Designing a minibinder for Helicobacter lumazine-binding protein

The binder covers a patch of Helicobacter lumazine-binding protein made of one helix, the strands beside it and nearby loops. The patch mixes hydrophobic side chains with charged groups and exposed backbone. All structures and binding effects here come from computation, and none has been measured.

Target sequence: MSKCKNLKRRGFLKTSVKIAGVLAFGSTPNCFASYNKIKGEKMTKISEYEAIIQVIQTYLEGSNQGKSEIVKQAFAKDAIMQGTNKDGSLVSGSIENLYKVLDESGEAKDTKSRIDVLYVDESIASVRVIIENWHGLNFTDLHQLFKSNGKWKIVAKAYHTY

Starting binder sequence: QRRRRQSLAELREELQELMQRLMSGDDGGDKSEARRFIRRMLRRLRKNPGSDHQEEQTQLQQQAIQFLMQLSMQQ

Folding the sequences together gives this model.
């Protein structure tokens, strides 16, 4: 293995941040790094679970803070939401309905939650979330997630209010 | 309005009456004023947490949040 500076890059210096090889093979580290980068970009199942959990945690954090700008990062732009209120009345429509409520609800303190990833395969995932004491309300959520362009987003939320 | 603090029961009754009028009618202007009223009420409840009536405050928060969700769907 050559030393990494020649990673330099002739090529590395011009436009790319490659680890140029050295030296006798100056580019050997670059080739190895490029192979590892391609291999590393293919996520493992554990890494997919971790990414999905992070999306759900962003949803929970934004909801607890009453900040729709945070929650929007977890949802697809055209996501839908359907569920029941505690009195049995139905909620159905765009996820924008959640953002409107969050902009008015303010912070929810002492909320507890549990995340269970139920299924992950390629570009699809299902997650169950249990939420306790969000403004005194309790929920079970089912979230469907979809991966596109390397990013997981929630595309549908269904829930029950207790 | 006098400057005295409304009781939780008075706030609950006012909220319920407001929501009953809005759910029976279809008036976008009244809905906007209702949202502003609910928002102010939620802010008061958050800033004055828990006295001897903490369960009543929580029930009022629950009711207000569910009304906001219903209002958000009525475009």
């Amino acid at each position: 293995m050559s030393k990494c500076k020649n990673l330099k890059r002739r090529g590395f210096l011009k436009t790319s941040v490659k680890i140029a090889g050295v030296l006798a093979f100056g580019s050997t580290p670059n080739c190895f790094a490029s192979y590892n980068k391609i291999k590393g970009e293919k996520m493992t199942k554990i890494s997919e679970y971790e990414a999905i959990i992070q999306v759900i945690q962003t949803y929970l954090e934004g909801s607890n803070q009453g900040k729709s700008e945070i929650v929007k990062q977890a949802f697809a732009k055209d996501a839908i939401m359907q569920g029941t209120n505690k009195d049995g009345s139905l909620v159905s429509g765009s996820i924008e309905n959640l953002y409107k409520v969050l902009d008015e609800s303010g912070e929810a303190k002492d909320t507890k939650s549990r995340i269970d990833v139920l299924y992950v395969d390629e570009s699809i995932a299902s997650v169950r979330v249990i939420i306790e004491n969000w403004h005194g309300l309790n929920f079970t959520d089912l979230h469907q997630l979809f991966k596109s362009n390397g990013k997981w987003k929630i595309v549908a939320k269904a829930y029950h209010t207790y | 309005q006098r400057r005295r603090r409304q009781s939780l029961a008075e706030l609950r009754e006012e909220l319920q009456e407001l929501m009953q009028r809005l759910m029976s009618g279809d008036d976008g202007g009244d809905k906007s004023e209702a949202r502003r009223f609910i928002r102010r009420m939620l802010r008061r409840l958050r800033k004055n947490p828990g006295s001897d009536h903490q369960e009543e405050q929580t029930q009022l928060q629950q009711q207000a949040i569910q009304f906001l969700m219903q209002l958000s769907m009525q475009q």

The binder has 75 residues, and every higher-numbered residue below belongs to the target. The binder's third helix lies across the site, with Ile65, Leu68 and Met69 against largely hydrophobic surface, while its second helix reaches Glu104 and Ser105. Each design modifies the baseline, meaning the best design so far.

Design 1. Here is the prediction for I65L, L68N and M69Q: binding is sharply down. No reliable complex emerges. In the baseline, Ile65 rests against Trp134 and Leu137, Leu68 against Val101, and Met69 against Met81, Val91 and Val101. Putting polar amides on this greasy surface is the likely cost. The starting design stays.

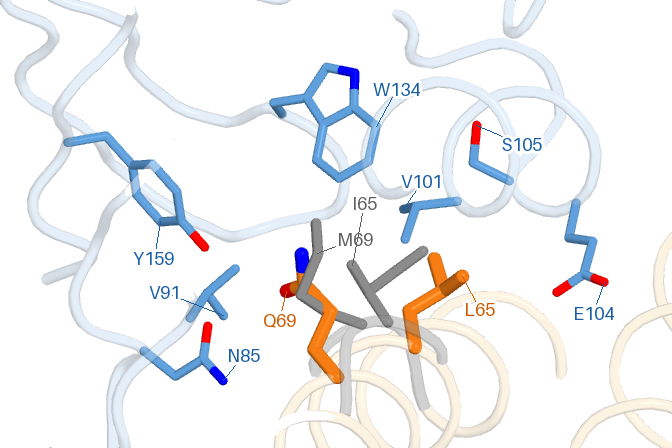
M69Q and I65L near the target's Val91, Val101 and Trp134, with old side chains gray, new ones orange and target residues blue. Throughout, dashed lines are the polar contacts of just the one model drawn; some don't hold up in repeat predictions, and the text doesn't count them.

Design 2. According to the prediction, R39K, Q70L and M73Q make the binder better at holding the target. Gln73, just past the third helix, keeps the Val91 contact and adds hydrogen bonds to the backbone of Leu90 and Ser92. These may outweigh the losses: Lys39 lacks the old salt bridge to Glu104, and Leu70 gives up a hydrogen bond to Ser89. All three changes enter the baseline.

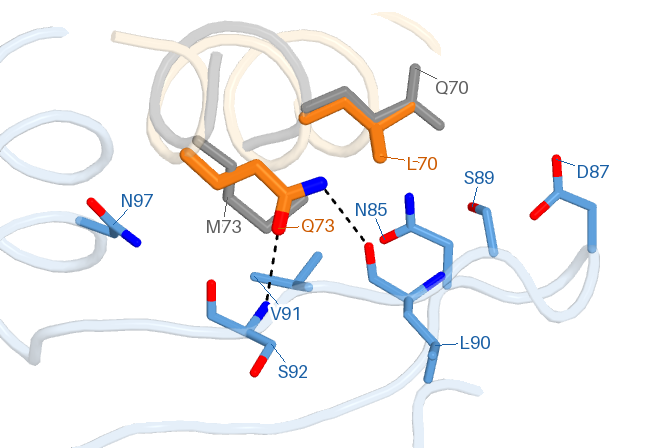
M73Q and Q70L beside the target's Ser89, Leu90, Val91 and Ser92.

Design 3. R35D, R46K, L68V and Q73K likely make a much looser binder than the baseline. The complex cannot be modelled with confidence. Asp35 brings negative charge where arginine met Glu104, and the backbone hydrogen bonds made by Arg46 and Gln73 are put at risk. The changes are dropped.

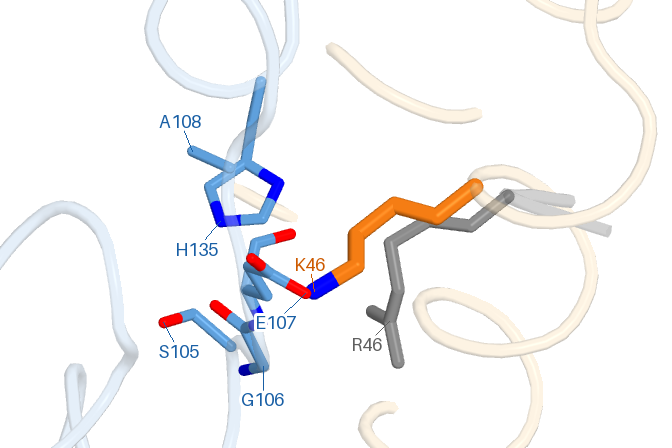
R46K, overlaid on the earlier design's pose, near the target's Ser105 and Gly106.

Design 4. For R35K, Q61L and Q75D, predicted binding is flat. Lys35 leaves Glu104, but Lys39 forms a salt bridge there, perhaps compensating. Leu61 touches His135 without glutamine's hydrogen bond, and Asp75 only grazes Lys100. The baseline stands.

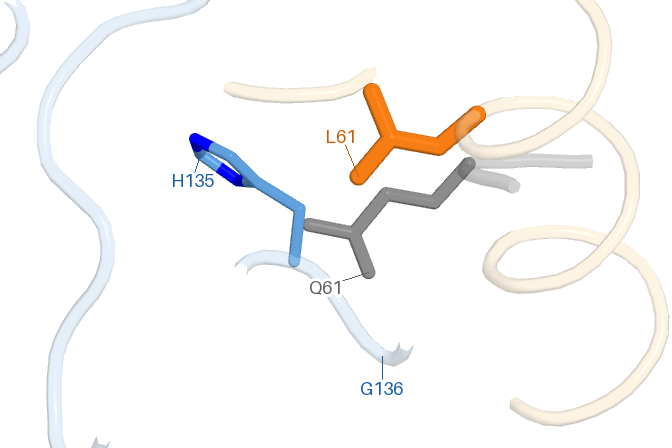
Q61L next to the target's His135 and Gly136.

Design 5. The prediction has R35V, Q61E and Q73E making the binder far worse at holding the target. Its placement becomes uncertain. Valine cannot offer arginine's charge to Glu104, and glutamate lacks the donor group with which Gln73 could bond to backbone carbonyls. None is kept.

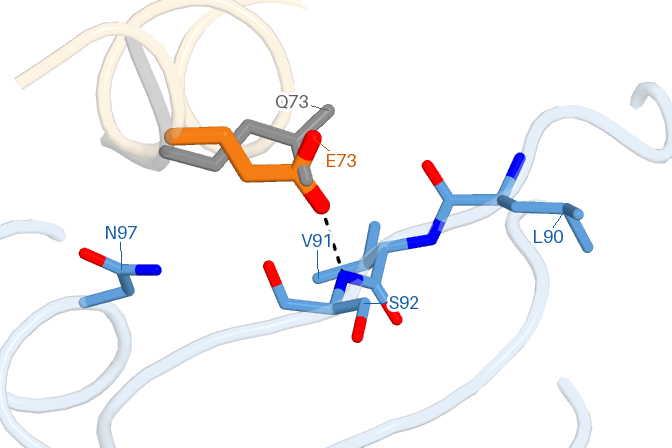
Q73E by the target's Leu90, Val91 and Ser92.

Design 6. Q66E, M69F and S72A likely make a much tighter binder. Met69 touched Val101 and Phe139, whereas Phe69 spans Met81, Val91, Leu98 and Val101, suggesting that a broad ring fills this hollow better. Glu66 retains the Lys86 contacts and adds a hydrogen bond from its backbone to Asn85. Ala72 stays against Asn97 and Lys100 without serine's hydrogen bond. The three are adopted together.

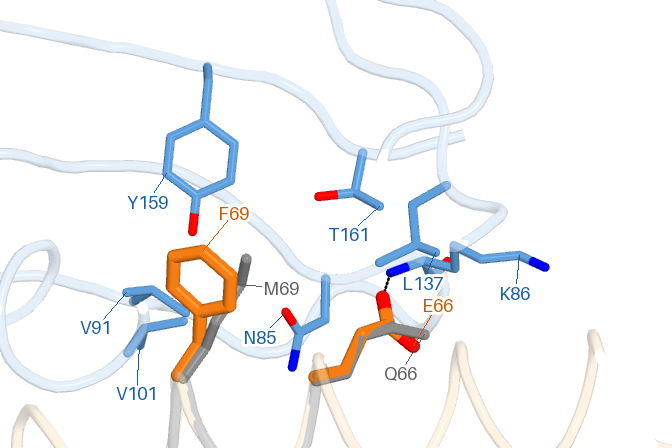
M69F and Q66E among the target's Asn85, Lys86, Val91 and Val101.

Design 7. The call for L42M, I65Y, E66I and L68H is a steep fall in predicted binding. No dependable binding mode is found. Tyrosine may crowd the space Ile65 occupies between Ser105, His135 and Leu137, while histidine brings polarity to Val101 and isoleucine removes the acid beside Lys86. The baseline is unchanged.

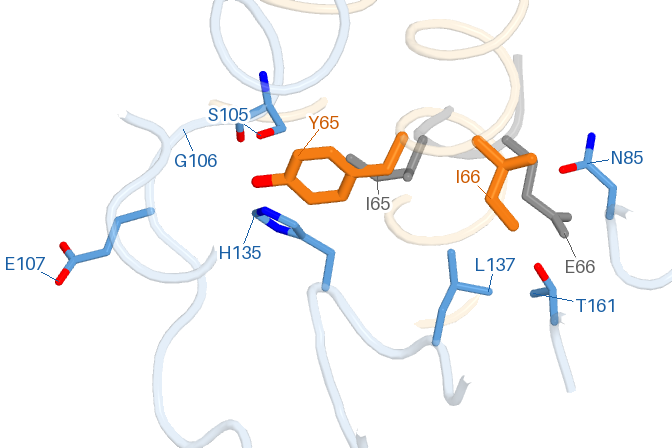
E66I and I65Y, overlaid on the earlier design's pose, near the target's Asn85, His135 and Leu137.

Design 8. By the prediction, L42A and F69M leave the binder far worse at holding the target. The docked arrangement is unreliable. Alanine shortens the second helix's reach toward Ser105, and methionine removes the ring from the hollow. Earlier designs dock with Met69, so that reversal alone may not explain the result. Both are discarded.

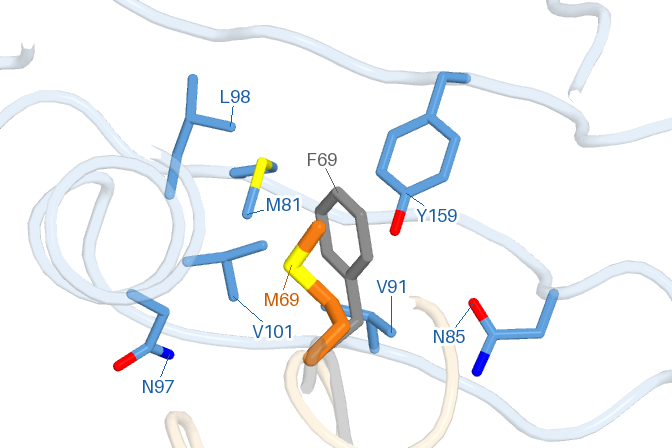
F69M amid the target's Met81, Val91, Leu98 and Val101.

Design 9. L42V, R46L and I65T likely make a looser binder. Val42 only brushes Ser105, and Leu46 cannot make arginine's hydrogen bond to that residue's backbone. Thr65 stays by His135 and Leu137 and reaches Trp134, but brings a hydroxyl to a largely nonpolar spot. The baseline holds.

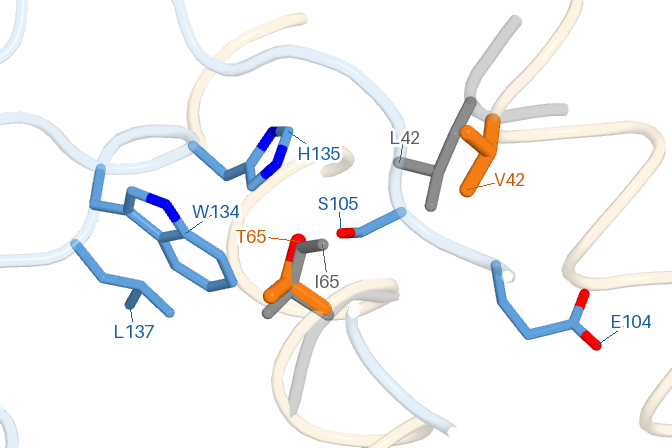
I65T and L42V near the target's Ser105, Trp134 and Leu137.

Design 10. With R46Q, Q61K and Q62L, predicted binding is far down. The model gives no trustworthy complex. All three positions supplied hydrogen bonds: Arg46 to the Ser105 backbone, Gln61 to His135, and Gln62 to Lys86 and the Gly136 backbone. Disturbing them together plausibly unseats this edge, and the changes are set aside.

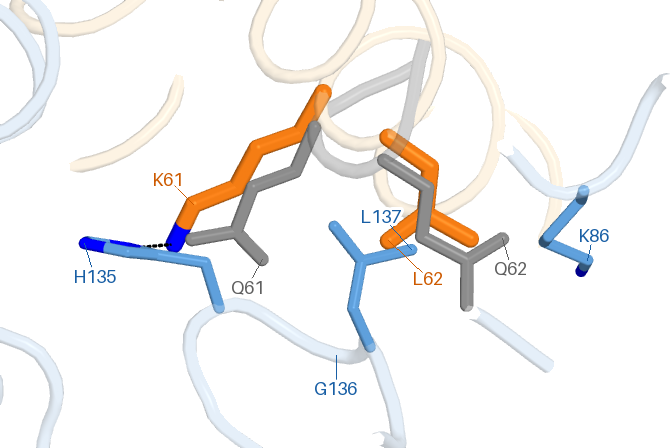
Q62L and Q61K beside the target's Lys86, His135 and Gly136.

Design 11. According to the prediction, Q1N, L42F, I65V and Q74P improve the binder's hold. Phe42 extends leucine's Ser105 contact to His135, while the smaller Val65 trades Ser105 for Trp134, so the pair may share the space better. Arg35 also gains a salt bridge to Glu104. Asn1 makes no lasting contact, and Pro74 skims Asn97. All four carry forward.

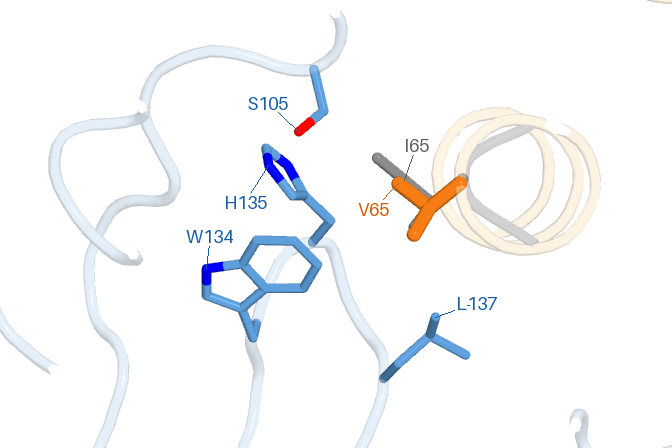
I65V against the target's Ser105, Trp134, His135 and Leu137.

Design 12. K39R, E66D and A72F likely loosen the binder relative to the baseline. Arg39 regains its salt bridge and Phe72 reaches Val101 and Glu104. However, the shorter Asp66 loses Leu137 and sits close to the like-charged Asp87, which may cancel those gains. The baseline remains.

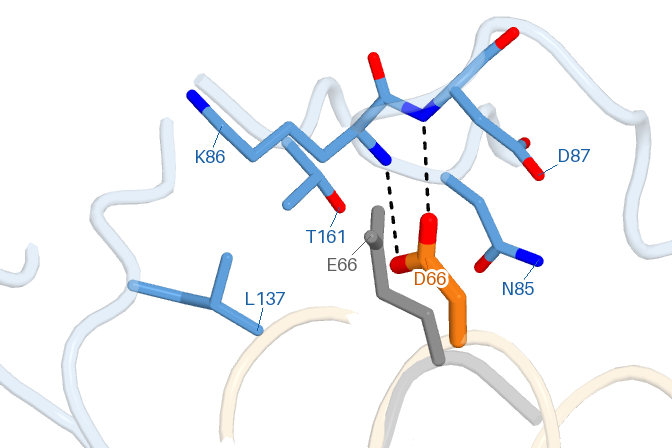
E66D near the target's Lys86, Asp87 and Leu137.

Design 13. Here is the call for I38R, K39S and Q62R: predicted binding drops heavily. Arg62 preserves glutamine's contacts with Gly136 and Leu137, so the trouble may lie in the second helix. Arg38 moves against Glu104, but Ser39 and Arg35 both lose it, and Phe42 leaves Ser105. None is retained.

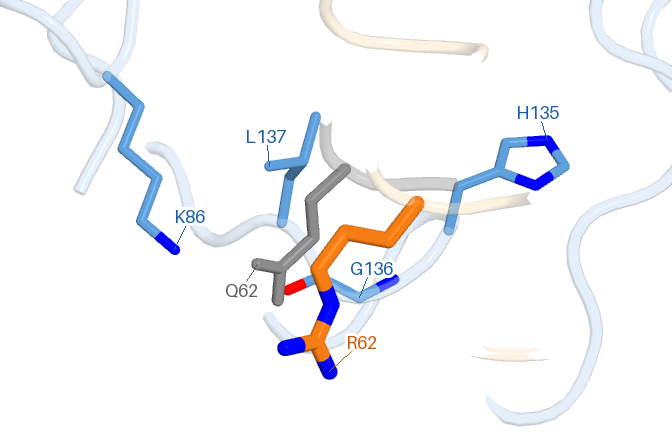
Q62R by the target's Gly136 and Leu137.

Design 14. R35Y, I38P, K39L and F69Y are predicted to make the binder much worse at holding the target. No convincing complex forms in the model. Both positive charges facing Glu104 disappear, proline may kink the second helix, and Tyr69 would bring a hydroxyl into the hydrophobic hollow. The baseline is kept.

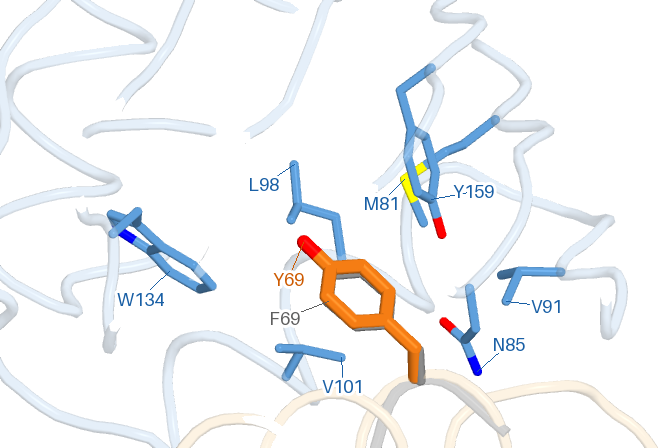
F69Y among the target's Met81, Val91, Leu98 and Val101.

Design 15. V65E, L70S and Q73V likely yield a far looser binder. Where it sits is left unresolved. Glu65 would place a charge against Trp134 and Leu137, and Val73 has no side-chain group to bond with the Ser92 backbone. Leu70 had only glancing contacts to lose. These changes go no further.

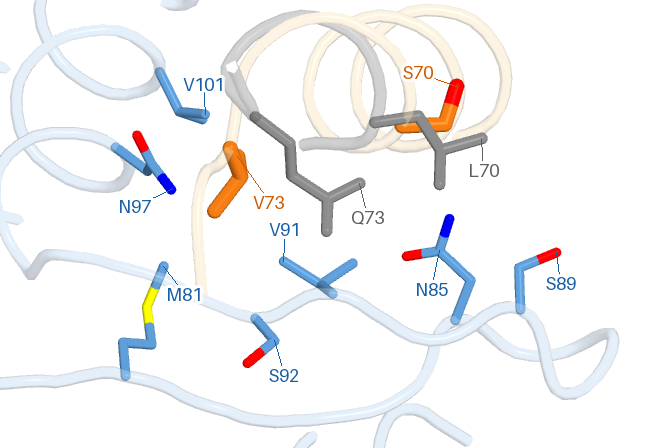
Q73V and L70S, overlaid on the earlier design's pose, near the target's Ser89, Val91 and Ser92.

Design 16. For L22Y and R44Q, predicted binding is up. Neither position, in the first and second helices respectively, touches the target consistently before or after, so the contacts do not explain the gain. Both join the baseline.

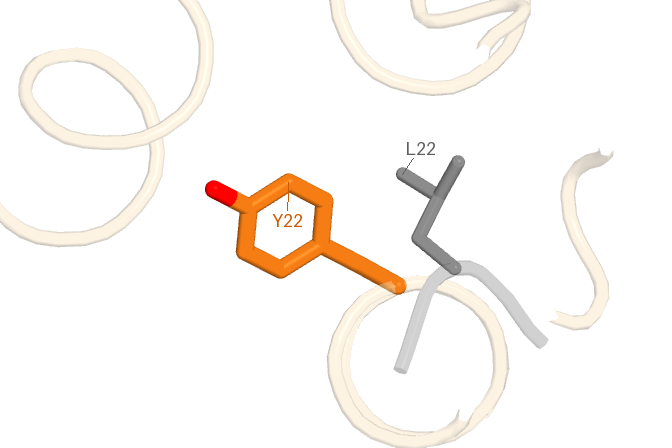
L22Y, with no target residue close enough to draw.

Design 17. The prediction says F42Y, R46L, L68I and F69V make the binder far worse at holding the target. Of phenylalanine's partners in the hollow, Val69 keeps only Val101. Tyr42 loses His135, Ile68 loses Ser105, and Leu46 gives up the hydrogen bond to the Ser105 backbone. The center and edge appear to loosen together, and the baseline stays.

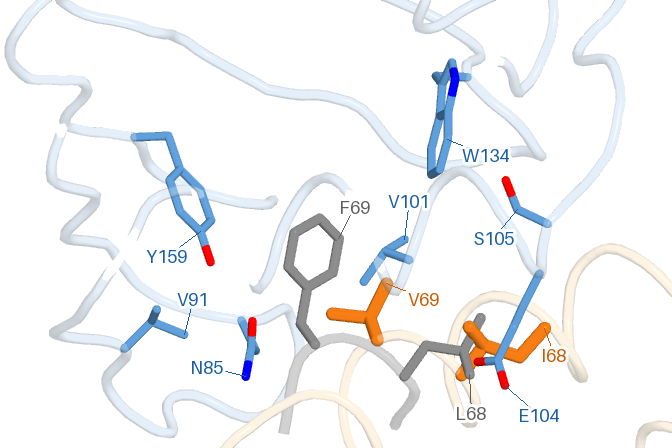
F69V and L68I near the target's Val91, Val101 and Tyr159.

Design 18. R46D and E66R likely make a much looser binder. Asp46 bonds to His135 in place of Ser105, and Arg66 pairs with Asp87 while losing Lys86 and Leu137. The binder shifts, breaking the Arg35 salt bridge and the Gln62 bond to Gly136, so the new pairings apparently cost more than they give. Neither is kept.

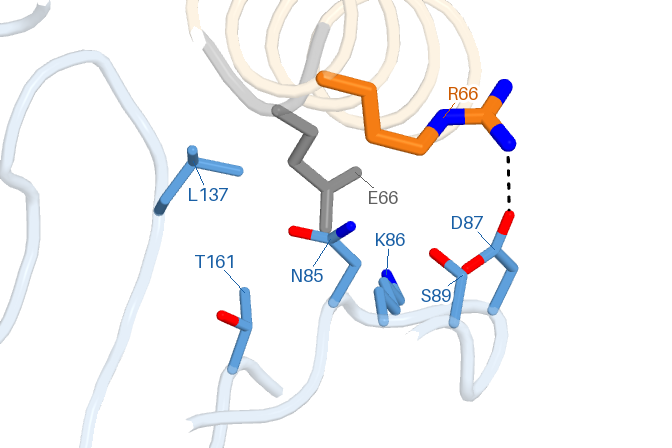
E66R beside the target's Asn85, Lys86 and Asp87.

The best overall is design 16, predicted to bind far better than the start, with a confidently modelled interface. It carries Q1N, L22Y, R39K, L42F, R44Q, I65V, Q66E, M69F, Q70L, S72A, M73Q and Q74P.

Final binder sequence: NRRRRQSLAELREELQELMQRYMSGDDGGDKSEARRFIKRMFRQLRKNPGSDHQEEQTQLQQQAVEFLFLLAQPQ

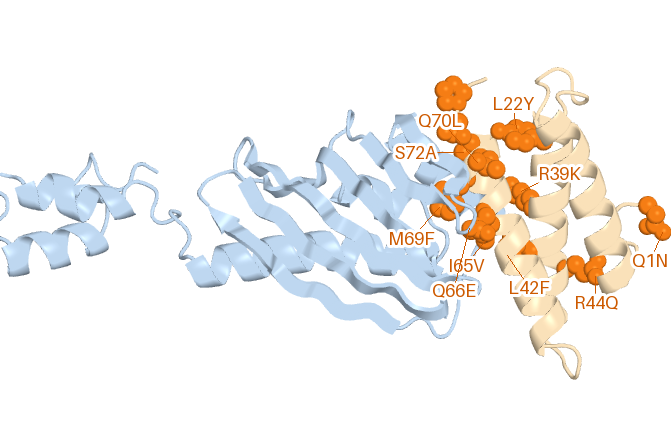
The whole final complex, with the target pale blue, the binder pale orange and side chains that differ from the start as orange spheres.

The predictions favor a hydrophobic center on the binder's third helix: phenylalanine at 69 in the hollow of Met81, Val91, Leu98, Val101 and Tyr159, leucine at 68 against Val101, and a compact valine at 65 by Trp134 and Leu137. From the second helix, they favor phenylalanine at 42 against Ser105 and His135, and positive side chains at 35 and 39 facing Glu104.

Around that center, they favor hydrogen bonds to the target's backbone, from Arg46 to Ser105, Gln62 to Gly136, Glu66 to Lys86 and Gln73 to Ser92, with a small alanine at 72. They argue against polar or charged groups at 65, 68 and 69, shrinking 42 or 69, replacing Arg46 or Glu66, and stripping the charges near Glu104. Because every design combines several changes, each preference for a single position remains an inference.